# A nanobody against the helical face of RidA

A glutamate projects from a helix of the bacterial enamine deaminase RidA, and all three CDR loops of the starting nanobody converge on it. Every binding effect described here is a judgment drawn from a predicted interface, so structures and outcomes alike are computed rather than measured.

The target sequence is: MYGNFIFLAGEDSKDPNTQRVQGSTVVEQAEHLFQNMKATLESLGSSLNNVIKYTVYLKDPRDRMNYQEARVNYLPQNPPSTLIMGVDLAEPEMLIEIDATAVIPERNK

The starting nanobody, a VHH of 115 residues, is: QLQLVESGGGLVQAGGSMRLSCAASRNDGVSSMGWHRQAPGKQRELVAKIISGIAFYADSVKGRFTISRDNTKNTVYLQMNSLKVEDTAVYYCAAFDRDTEQLYWGQGTQVTVSS

The two are predicted to dock like this:
């Protein structure tokens, strides 16, 4: 039995209050990004453990491994994903953006 | 195959200190090491990690715990000060291997903080 689906828009490292990109390296931005994603999912009755698919956009292909090193602590279940690299993002300072799909678990799930 | 062996856990009174150690079977390819913990009935959570010489801490332990790494001994340490009953958990060493792109875990060591 599936709960309701949550479709996250692109998550990034912006401070939710100031809207400034936080972090100067992909590791720092990924840490902030995953904390933002965690907070959003939890406010909707879900969690990072309930992410079932995600897409990662990296500006610089050289950041791939540093991104993965940050990710493994937050999404250790590693659901299906696609990694796209070598793209410009909405702000010049942004190194990473992630969209994700999660589920809202049933009470006894 | 990367193996991690924790040591240093046990029983301590609240307000006390304890140092955990974790030795890795090799150092090459291991770019970061850290500690997670799991209290009874809770999900495993990151406590501290050290990557490229930079330490990151959970808010709940910041200022009380210090992580350090000795690359010559392939060992990471967690100095835990001002321990609280809520720090009671199984503490797991974790290490990221860049060659396999995987996070590896130790078997865990129990830390019990009594009031």
């Amino acid at each position: 039995m599936y709960g309701n689906f949550i479709f996250l828009a692109g998550e990034d490292s912006k401070d939710p209050n100031t809207q400034r990109v936080q972090g100067s390296t992909v590791v720092e931005q990924a840490e902030h990004l995953f904390q933002n994603m965690k907070a959003t999912l939890e406010s909707l009755g879900s969690s990072l453990n309930n992410v079932i698919k995600y897409t990662v956009y990296l500006k610089d292909p050289r950041d791939r491994m540093n991104y993965q090193e940050a990710r493994v602590n937050y999404l250790p279940q590693n659901p299906p994903s696609t990694l796209i690299m070598g793209v410009d993002l909405a702000e010049p300072e942004m190194l990473i953006e992630i969209d994700a799909t999660a589920v809202i678990p049933e009470r006894n799930k | 195959q990367l193996q991690l062996v924790e040591s240093g856990g046990g029983l301590v009174q609240a307000g006390g200190s304890m140092r955990l150690s974790c030795a890795a079977s090799r150092n090459d390819g291991v770019s970061s090491m850290g500690w997670h913990r799991q209290a009874p009935g809770k999900q495993r959570e990151l406590v501290a990690k050290i990557i490229s010489g930079i330490a990151f801490y959970a808010d709940s332990v910041k200022g009380r715990f210090t992580i350090s790494r000795d690359n010559t001994k392939n060992t990471v340490y967690l100095q835990m000060n001002s321990l609280k009953v809520e720090d009671t958990a199984v503490y797991y060493c974790a290490a990221f291997d860049r060659d396999t792109e995987q996070l590896y875990w130790g078997q865990g060591t129990q830390v019990t903080v009594s009031s």

Numbering runs sequentially along each chain and follows no antibody scheme. The central glutamate is target Glu69. Nearby, target Arg64, Met65 and Val72 meet CDR3, Val27 and Glu31 meet CDR2, and Asn49 and Asn73 meet the framework. Each step modifies the reference, meaning the best design so far, and is judged against it.

## The CDR3 edge and the CDR2 face

The first step puts phenylalanine in place of binder Glu101, which forms a salt bridge with target Arg64 and rests against Met65. Given this substitution, the binder is predicted to bind far worse. The variant has no reliably modelled pose, but a plausible cause is that a neutral ring cannot supply the charge that pairs with Arg64.

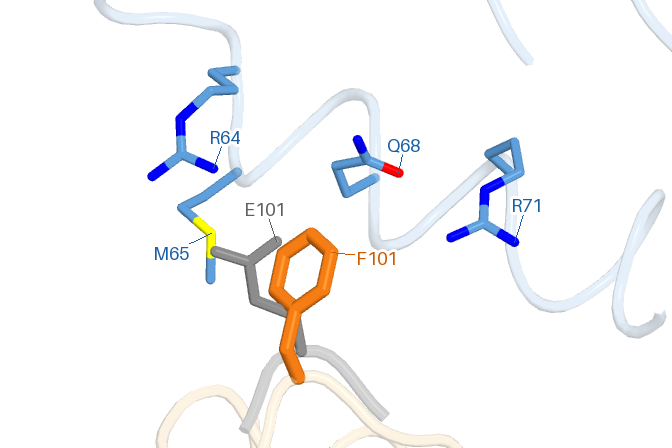
Phenylalanine in place of Glu101, with the old side chain gray, the new one orange, and target Arg64, Met65, Gln68 and Arg71 blue. These views use one predicted model apiece and draw its polar contacts as dashes; a bond that most other predictions lack is treated as absent in the text.

The next step combines leucine in place of binder Ile54, which has no consistent contact, with tyrosine in place of Phe56, which lies against target Val27. The variant's predicted affinity, set against the reference, comes out ahead. Leu54 grazes target Glu28, and Tyr56 lies against Glu31. The pair may fit this helix more closely, though neither substitution can be credited alone. Both enter the reference.

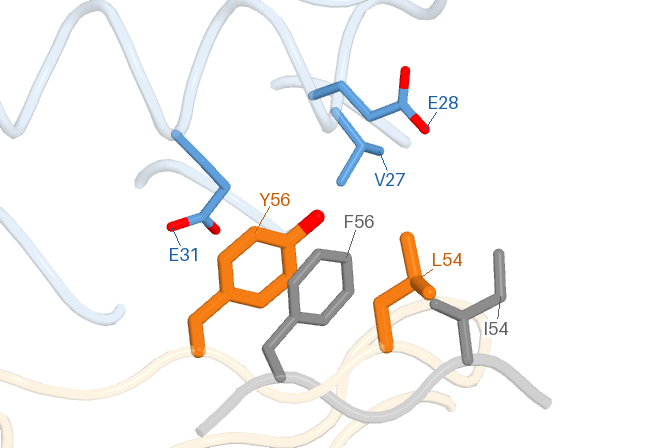
Tyrosine in place of Phe56 and leucine in place of Ile54, with target Val27, Glu28 and Glu31.

## The helix bearing Arg64 and Glu69

Lysine goes in place of binder Ser31, a hydrogen-bond partner of target Glu69. Computed affinity turns out about unchanged, and the reference keeps serine. Lys31 only brushes Glu69 and forms no salt bridge. Binder Arg98 settles against Glu69 but loses its hydrogen bond to target Asn66, and binder Ser32 loses its backbone bond to Glu69. These shifts may roughly cancel.

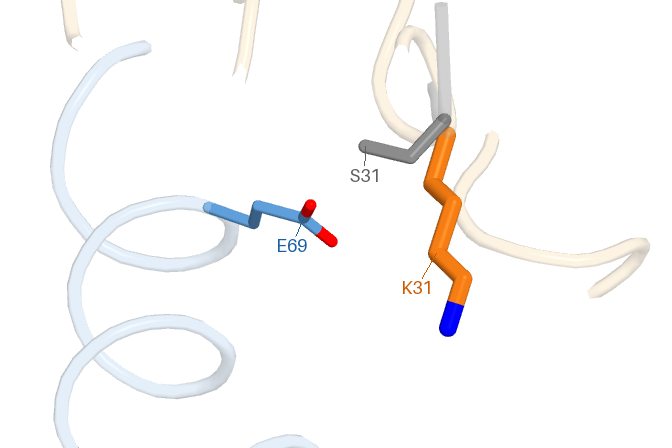
Lysine in place of Ser31, with target Glu69.

Leucine is tried in place of binder Glu101, the partner of target Arg64 and Met65. Carrying it, the binder is severely impaired in predicted binding, and no dependable pose emerges. Leucine could in principle suit a methionine neighbour, but hydrophobic contact appears to be no replacement for the salt bridge.

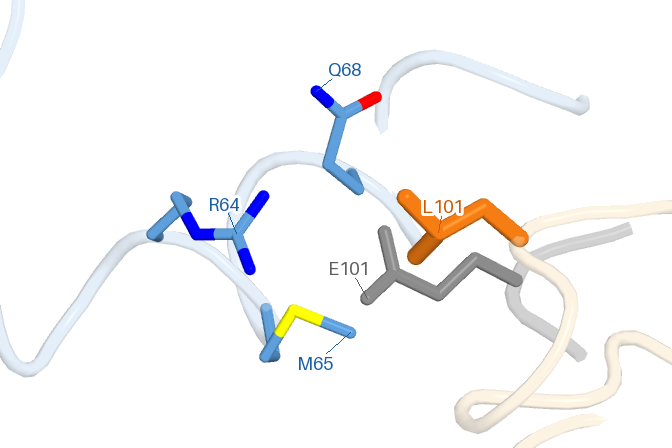
Leucine in place of Glu101, with target Arg64, Met65 and Gln68.

## The surface around Val27 and Glu31

This step puts arginine in place of binder Lys49, which pairs with target Glu31, donates a hydrogen bond to the Ala70 backbone and touches Asn73. Against the target, the variant is predicted to perform worse than the reference. Arg49 keeps the salt bridge and the Asn73 contact but loses the bond to Ala70. Binder Ser32 also gives up part of its hold on Glu69, although Ser32, Arg98 and Leu103 each gain contact with the target. The compact amine of lysine probably fits here better than a broad guanidinium group.

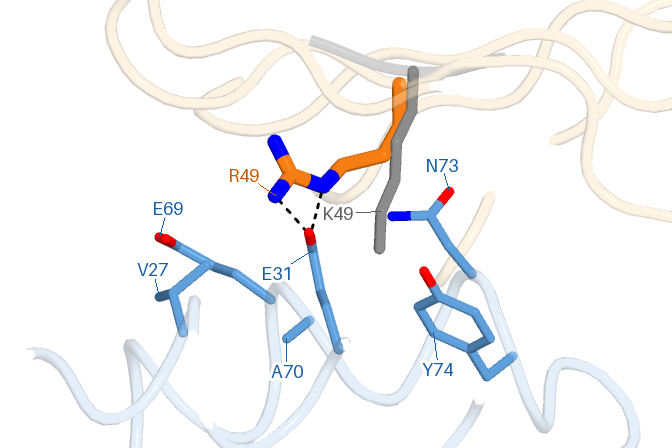
Arginine in place of Lys49, with target residues including Glu31, Ala70 and Asn73.

Arginine next goes in place of binder Tyr56, whose ring lies against target Glu31. Assuming the binder acquires it, the complex is expected to be less stable. The pose is too uncertain to assign contacts. A positive charge looks attractive beside a glutamate, but the flat surface of the ring may matter more.

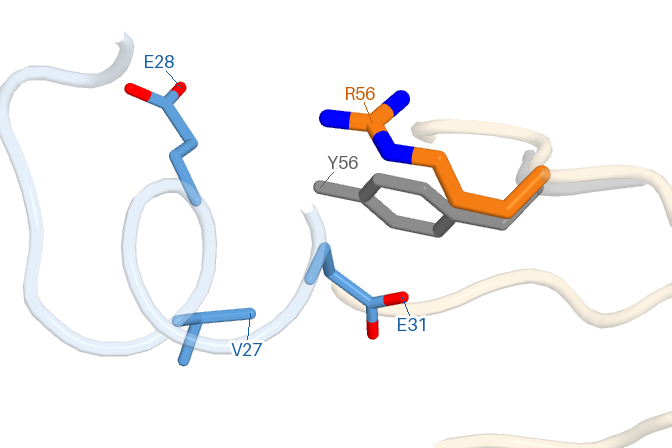
Arginine in place of Tyr56, with target Val27, Glu28 and Glu31.

Aspartate takes the place of binder Ile51, which nestles among target Val27, Glu69 and Ala70. With this substitution, the binder is predicted to bind worse. Asp51 brings its negative charge close to Glu69, and binder Lys49 loses its bond to the Ala70 backbone. Repulsion and the loss of nonpolar packing probably both contribute.

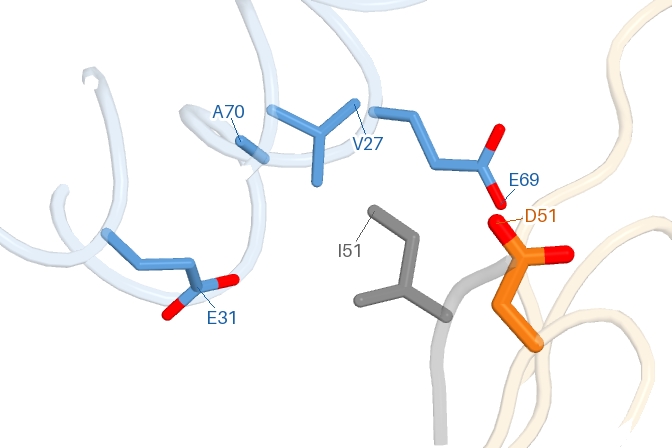
Aspartate in place of Ile51, with target Val27, Glu31, Glu69 and Ala70.

## The flanks of the site

Aspartate in place of binder Glu101 keeps the charge while shortening the side chain that reaches target Arg64 and Met65. Its modelled affinity comes out far behind the reference, with no trustworthy pose. Charge alone therefore seems insufficient: the extra methylene of glutamate may be needed to deliver the carboxylate to Arg64.

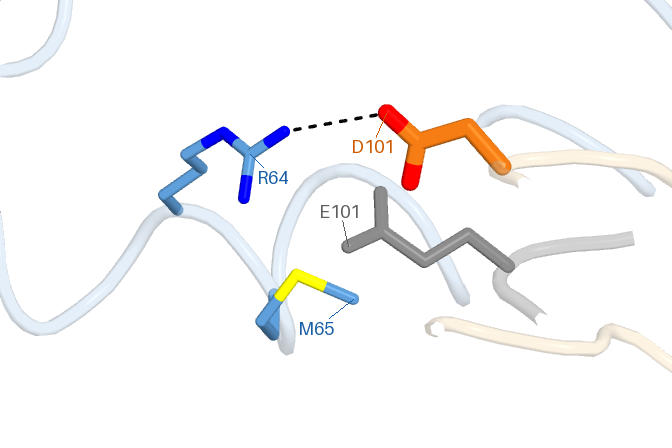
Aspartate in place of Glu101, with target Arg64 and Met65.

In CDR2, asparagine goes in place of binder Tyr56, the ring beside target Glu31. Predicted affinity turns out lower. Asn56 finds no lasting contact, and the hydrogen bond from binder Lys49 to target Ala70 disappears. A small amide probably cannot cover the surface that the ring does.

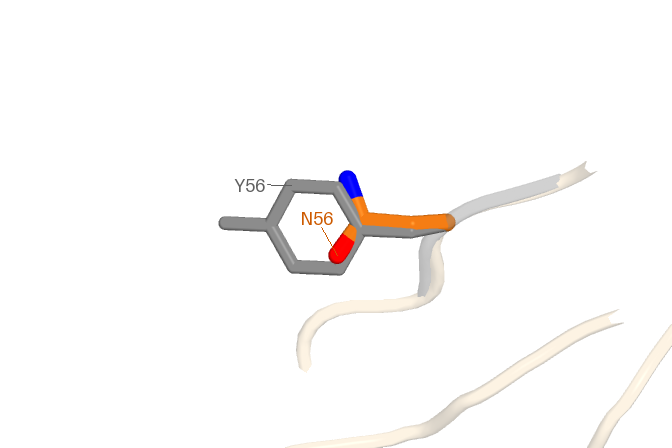
Asparagine in place of Tyr56, with the old binder laid onto the new pose and no target residue near enough to draw.

One position along, glycine takes the place of binder Tyr57, which only skims target Gln35. Carrying glycine, the binder is essentially unchanged in predicted binding, and the reference keeps tyrosine. Gly57 is just as marginally in touch with Gln35, suggesting that this ring contributes little to the interface.

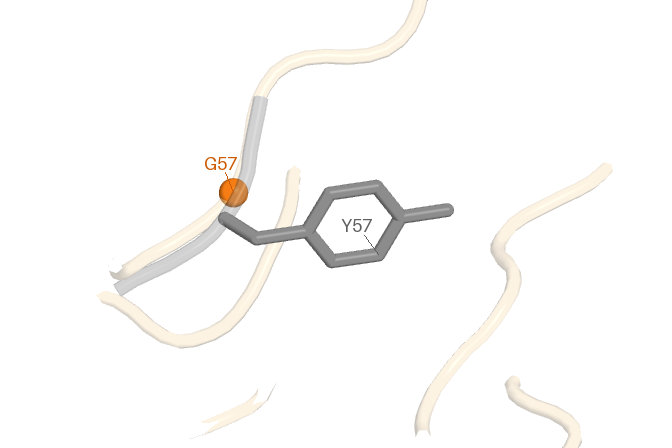
Glycine in place of Tyr57, with no target residue close enough to show.

## Around Glu69 and the neighbouring helix

This step pairs tyrosine in place of binder Ile51 with alanine in place of Arg98. Ile51 touches target Val27, Glu69 and Ala70, while Arg98 lies along Met65, hydrogen-bonds to Asn66 and forms a salt bridge with Glu69. The variant is computed to perform far worse than the reference and cannot be placed with confidence. Crowding at position 51, loss of the salt bridge, or both could be responsible.

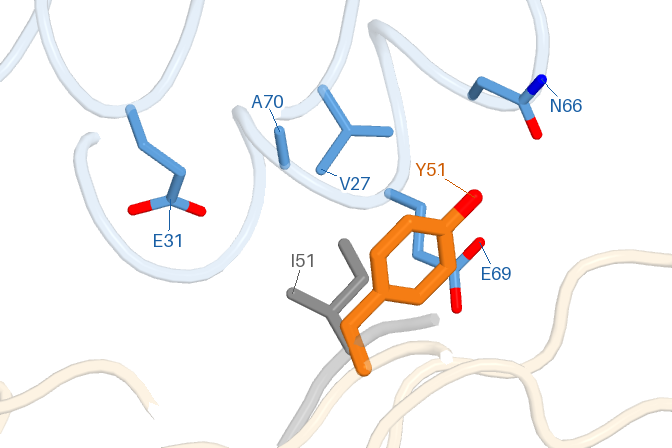
Tyrosine in place of Ile51, with the variant laid onto the earlier design's pose beside target Val27, Glu31, Asn66, Glu69 and Ala70.

Lysine goes in place of binder Ser32, which sits against target Glu69 and hydrogen-bonds to it through backbone and side chain. With lysine there, the complex is expected to be much less stable. No credible pose results. Despite the complementary charge, the position may simply lack room for so long a side chain.

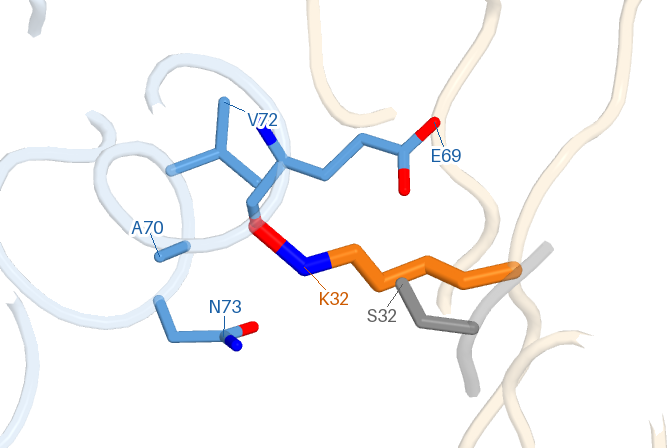
Lysine in place of Ser32, with target Glu69, Ala70, Val72 and Asn73.

Lysine is then tried in place of binder Tyr56, which leans on target Glu31. Given this substitution, the binder is predicted to bind worse. Lys56 makes no persistent contact, binder Leu46 parts from target Tyr74, and binder Lys49 loses its bond to Ala70. As with arginine, a flexible cation seems a poor stand-in for the ring.

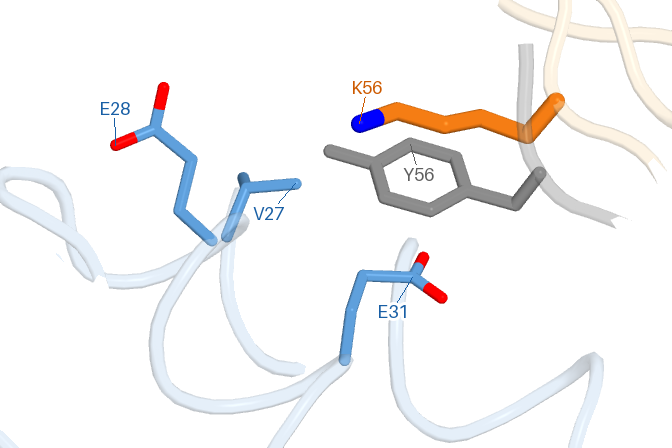
Lysine in place of Tyr56, with target Val27, Glu28 and Glu31.

Proline takes the place of binder Ser32, the residue hydrogen-bonded to target Glu69 by both backbone and hydroxyl. Its predicted affinity comes out ahead, and Pro32 joins the reference. The ring fits against target Glu69 and Val72, while binder Arg98 gains packing with Glu69 and Leu103 with target Pro76. The serine's hydrogen bonds go, as do those from binder Ser31 to Glu69 and Arg98 to Asn66. A compact nonpolar fit, perhaps with a stiffer loop, appears to outweigh them.

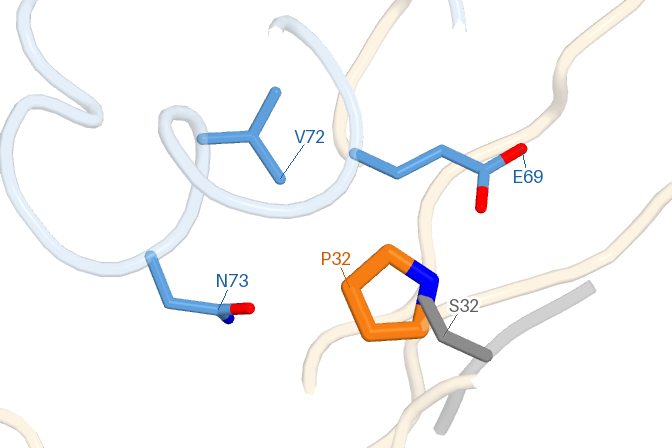
Proline in place of Ser32, with target Glu69, Val72 and Asn73.

The following step puts phenylalanine in place of binder Tyr56, beside target Glu31, and leucine in place of binder Glu101, beside target Arg64 and Met65. Computed affinity turns out far lower. Phe56 touches Val27 and Glu31, and Leu101 keeps Met65 but has no salt bridge. Binder Ser31, Lys49 and Leu54 gain contacts, while framework His36 and Gln43 lose their hydrogen bonds to target Asn73 and Asn49. Leu101 is the likelier cause, since it produces a large predicted loss alone in an earlier step.

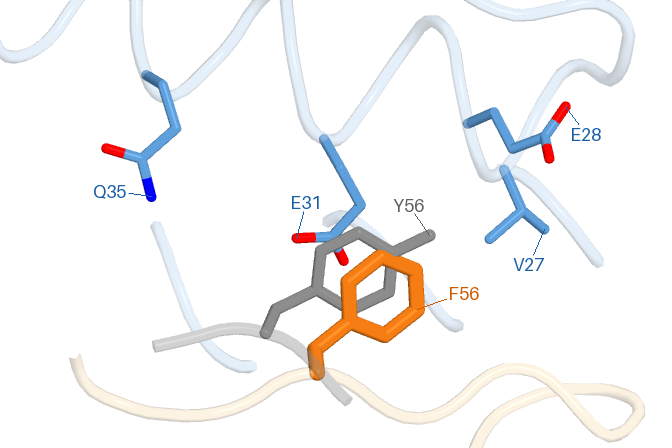
Phenylalanine in place of Tyr56, with target Val27, Glu28, Glu31 and Gln35.

Asparagine goes in place of binder Ser31, which in the current reference only grazes target Glu69. Carrying it, the binder is improved in predicted binding, and Asn31 is carried forward. The amide hydrogen-bonds to Glu69 and rests against it, and binder Lys49 adds packing against target Glu31. The longer reach of asparagine plausibly restores the bond that serine loses when Pro32 arrives.

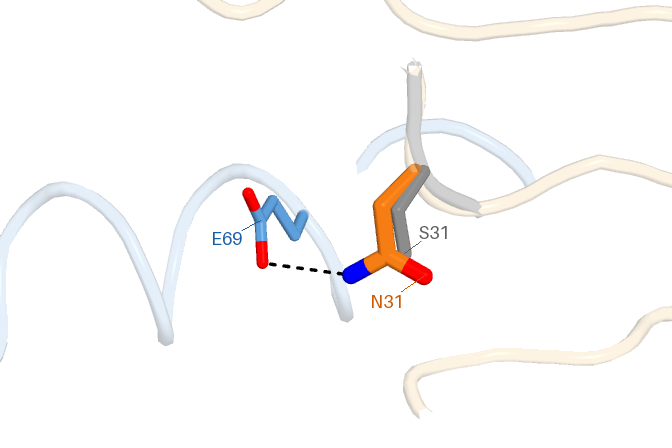
Asparagine in place of Ser31, with target Glu69.

## Beside Asn73 and Glu31

Isoleucine takes the place of binder Ala94, which makes only glancing contact with target Asn73. The variant is predicted to perform worse than the reference. Ile94 engages Asn73 no further, while binder Lys49 and Arg98 lose their packing against target Glu31 and Glu69 respectively. The local contact does not explain the result, though added bulk at the base of CDR3 may displace its neighbours.

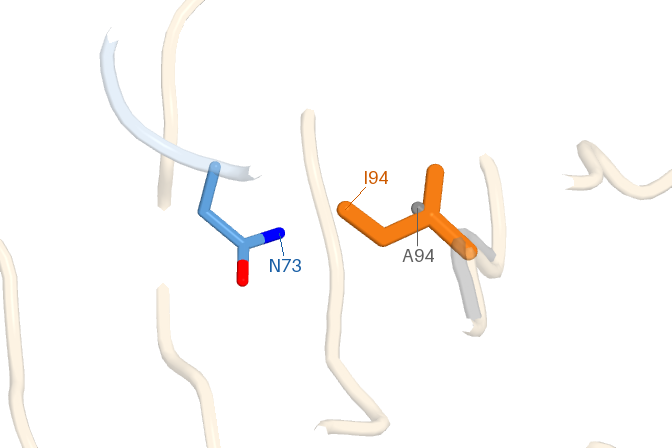
Isoleucine in place of Ala94, with target Asn73.

Phenylalanine alone goes in place of binder Tyr56, removing the hydroxyl from the ring that meets target Glu31. With this substitution, the complex is expected to be about as stable as before, and tyrosine stays. Phe56 lies against Glu31 too, so the ring appears to matter more than the hydroxyl. This hints that Leu54 contributes to the earlier paired gain, although it is never tested alone and the surrounding design now differs.

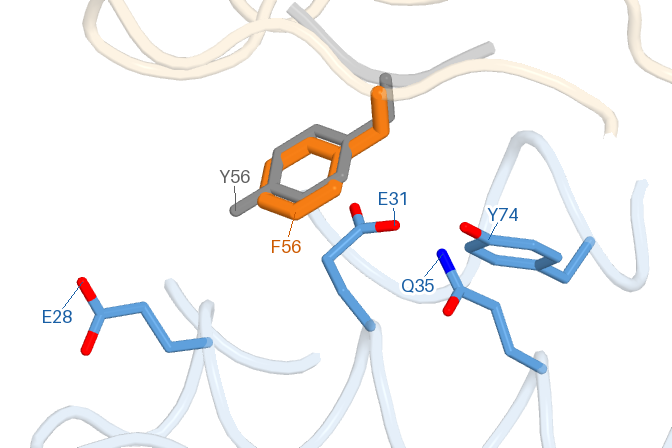
Phenylalanine in place of Tyr56, with target Glu28, Glu31, Gln35 and Tyr74.

## The whole interface

The best design carries Asn31, Pro32, Leu54 and Tyr56. It is predicted to bind far better than the starting nanobody, and its interface is modelled with confidence.

Its sequence is: QLQLVESGGGLVQAGGSMRLSCAASRNDGVNPMGWHRQAPGKQRELVAKIISGLAYYADSVKGRFTISRDNTKNTVYLQMNSLKVEDTAVYYCAAFDRDTEQLYWGQGTQVTVSS

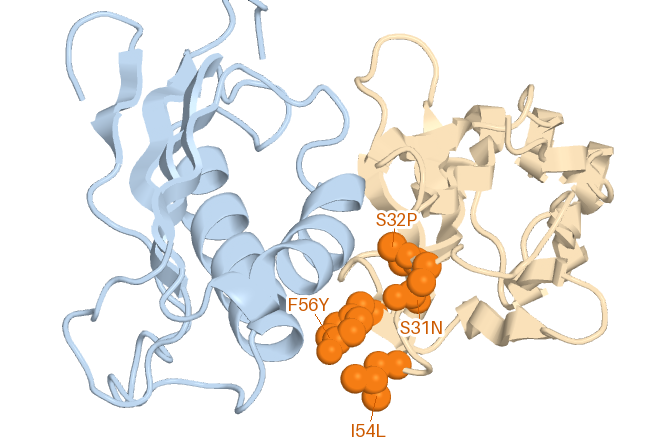
The whole final complex, with the target pale blue, the binder pale orange and the side chains that differ from the start as orange spheres.

The predictions favor a binder whose charged side chains match this target in shape as well as sign. Position 101 calls for glutamate opposite target Arg64, with aspartate, leucine and phenylalanine all bringing large predicted losses. Position 49 prefers lysine to arginine, linking target Glu31 with the Ala70 backbone.

Around target Glu69, the favored binder has asparagine at 31, a compact proline at 32, nonpolar isoleucine at 51 and a salt bridge from Arg98, whose separate contribution is untested. Against target Glu31, position 56 wants an aromatic ring, either tyrosine or phenylalanine, while position 57 tolerates losing its side chain. Binder Phe96, Leu103 and Trp105 cover target Met65, Val72 and Pro76, and framework His36, Gln43, Arg44 and Leu46 extend the interface to target Ser47, Asn49, Asn73 and Tyr74. None of these is varied, so their importance is inferred from contacts only.

The predictions argue against an acid at binder position 51, a long side chain at 32, added bulk at 94 and loss of the ring at 56. Although this face is rich in glutamate, no positive charge introduced at 31, 32 or 56 improves predicted binding. What the models favor is keeping the existing salt bridges and fitting closely around them.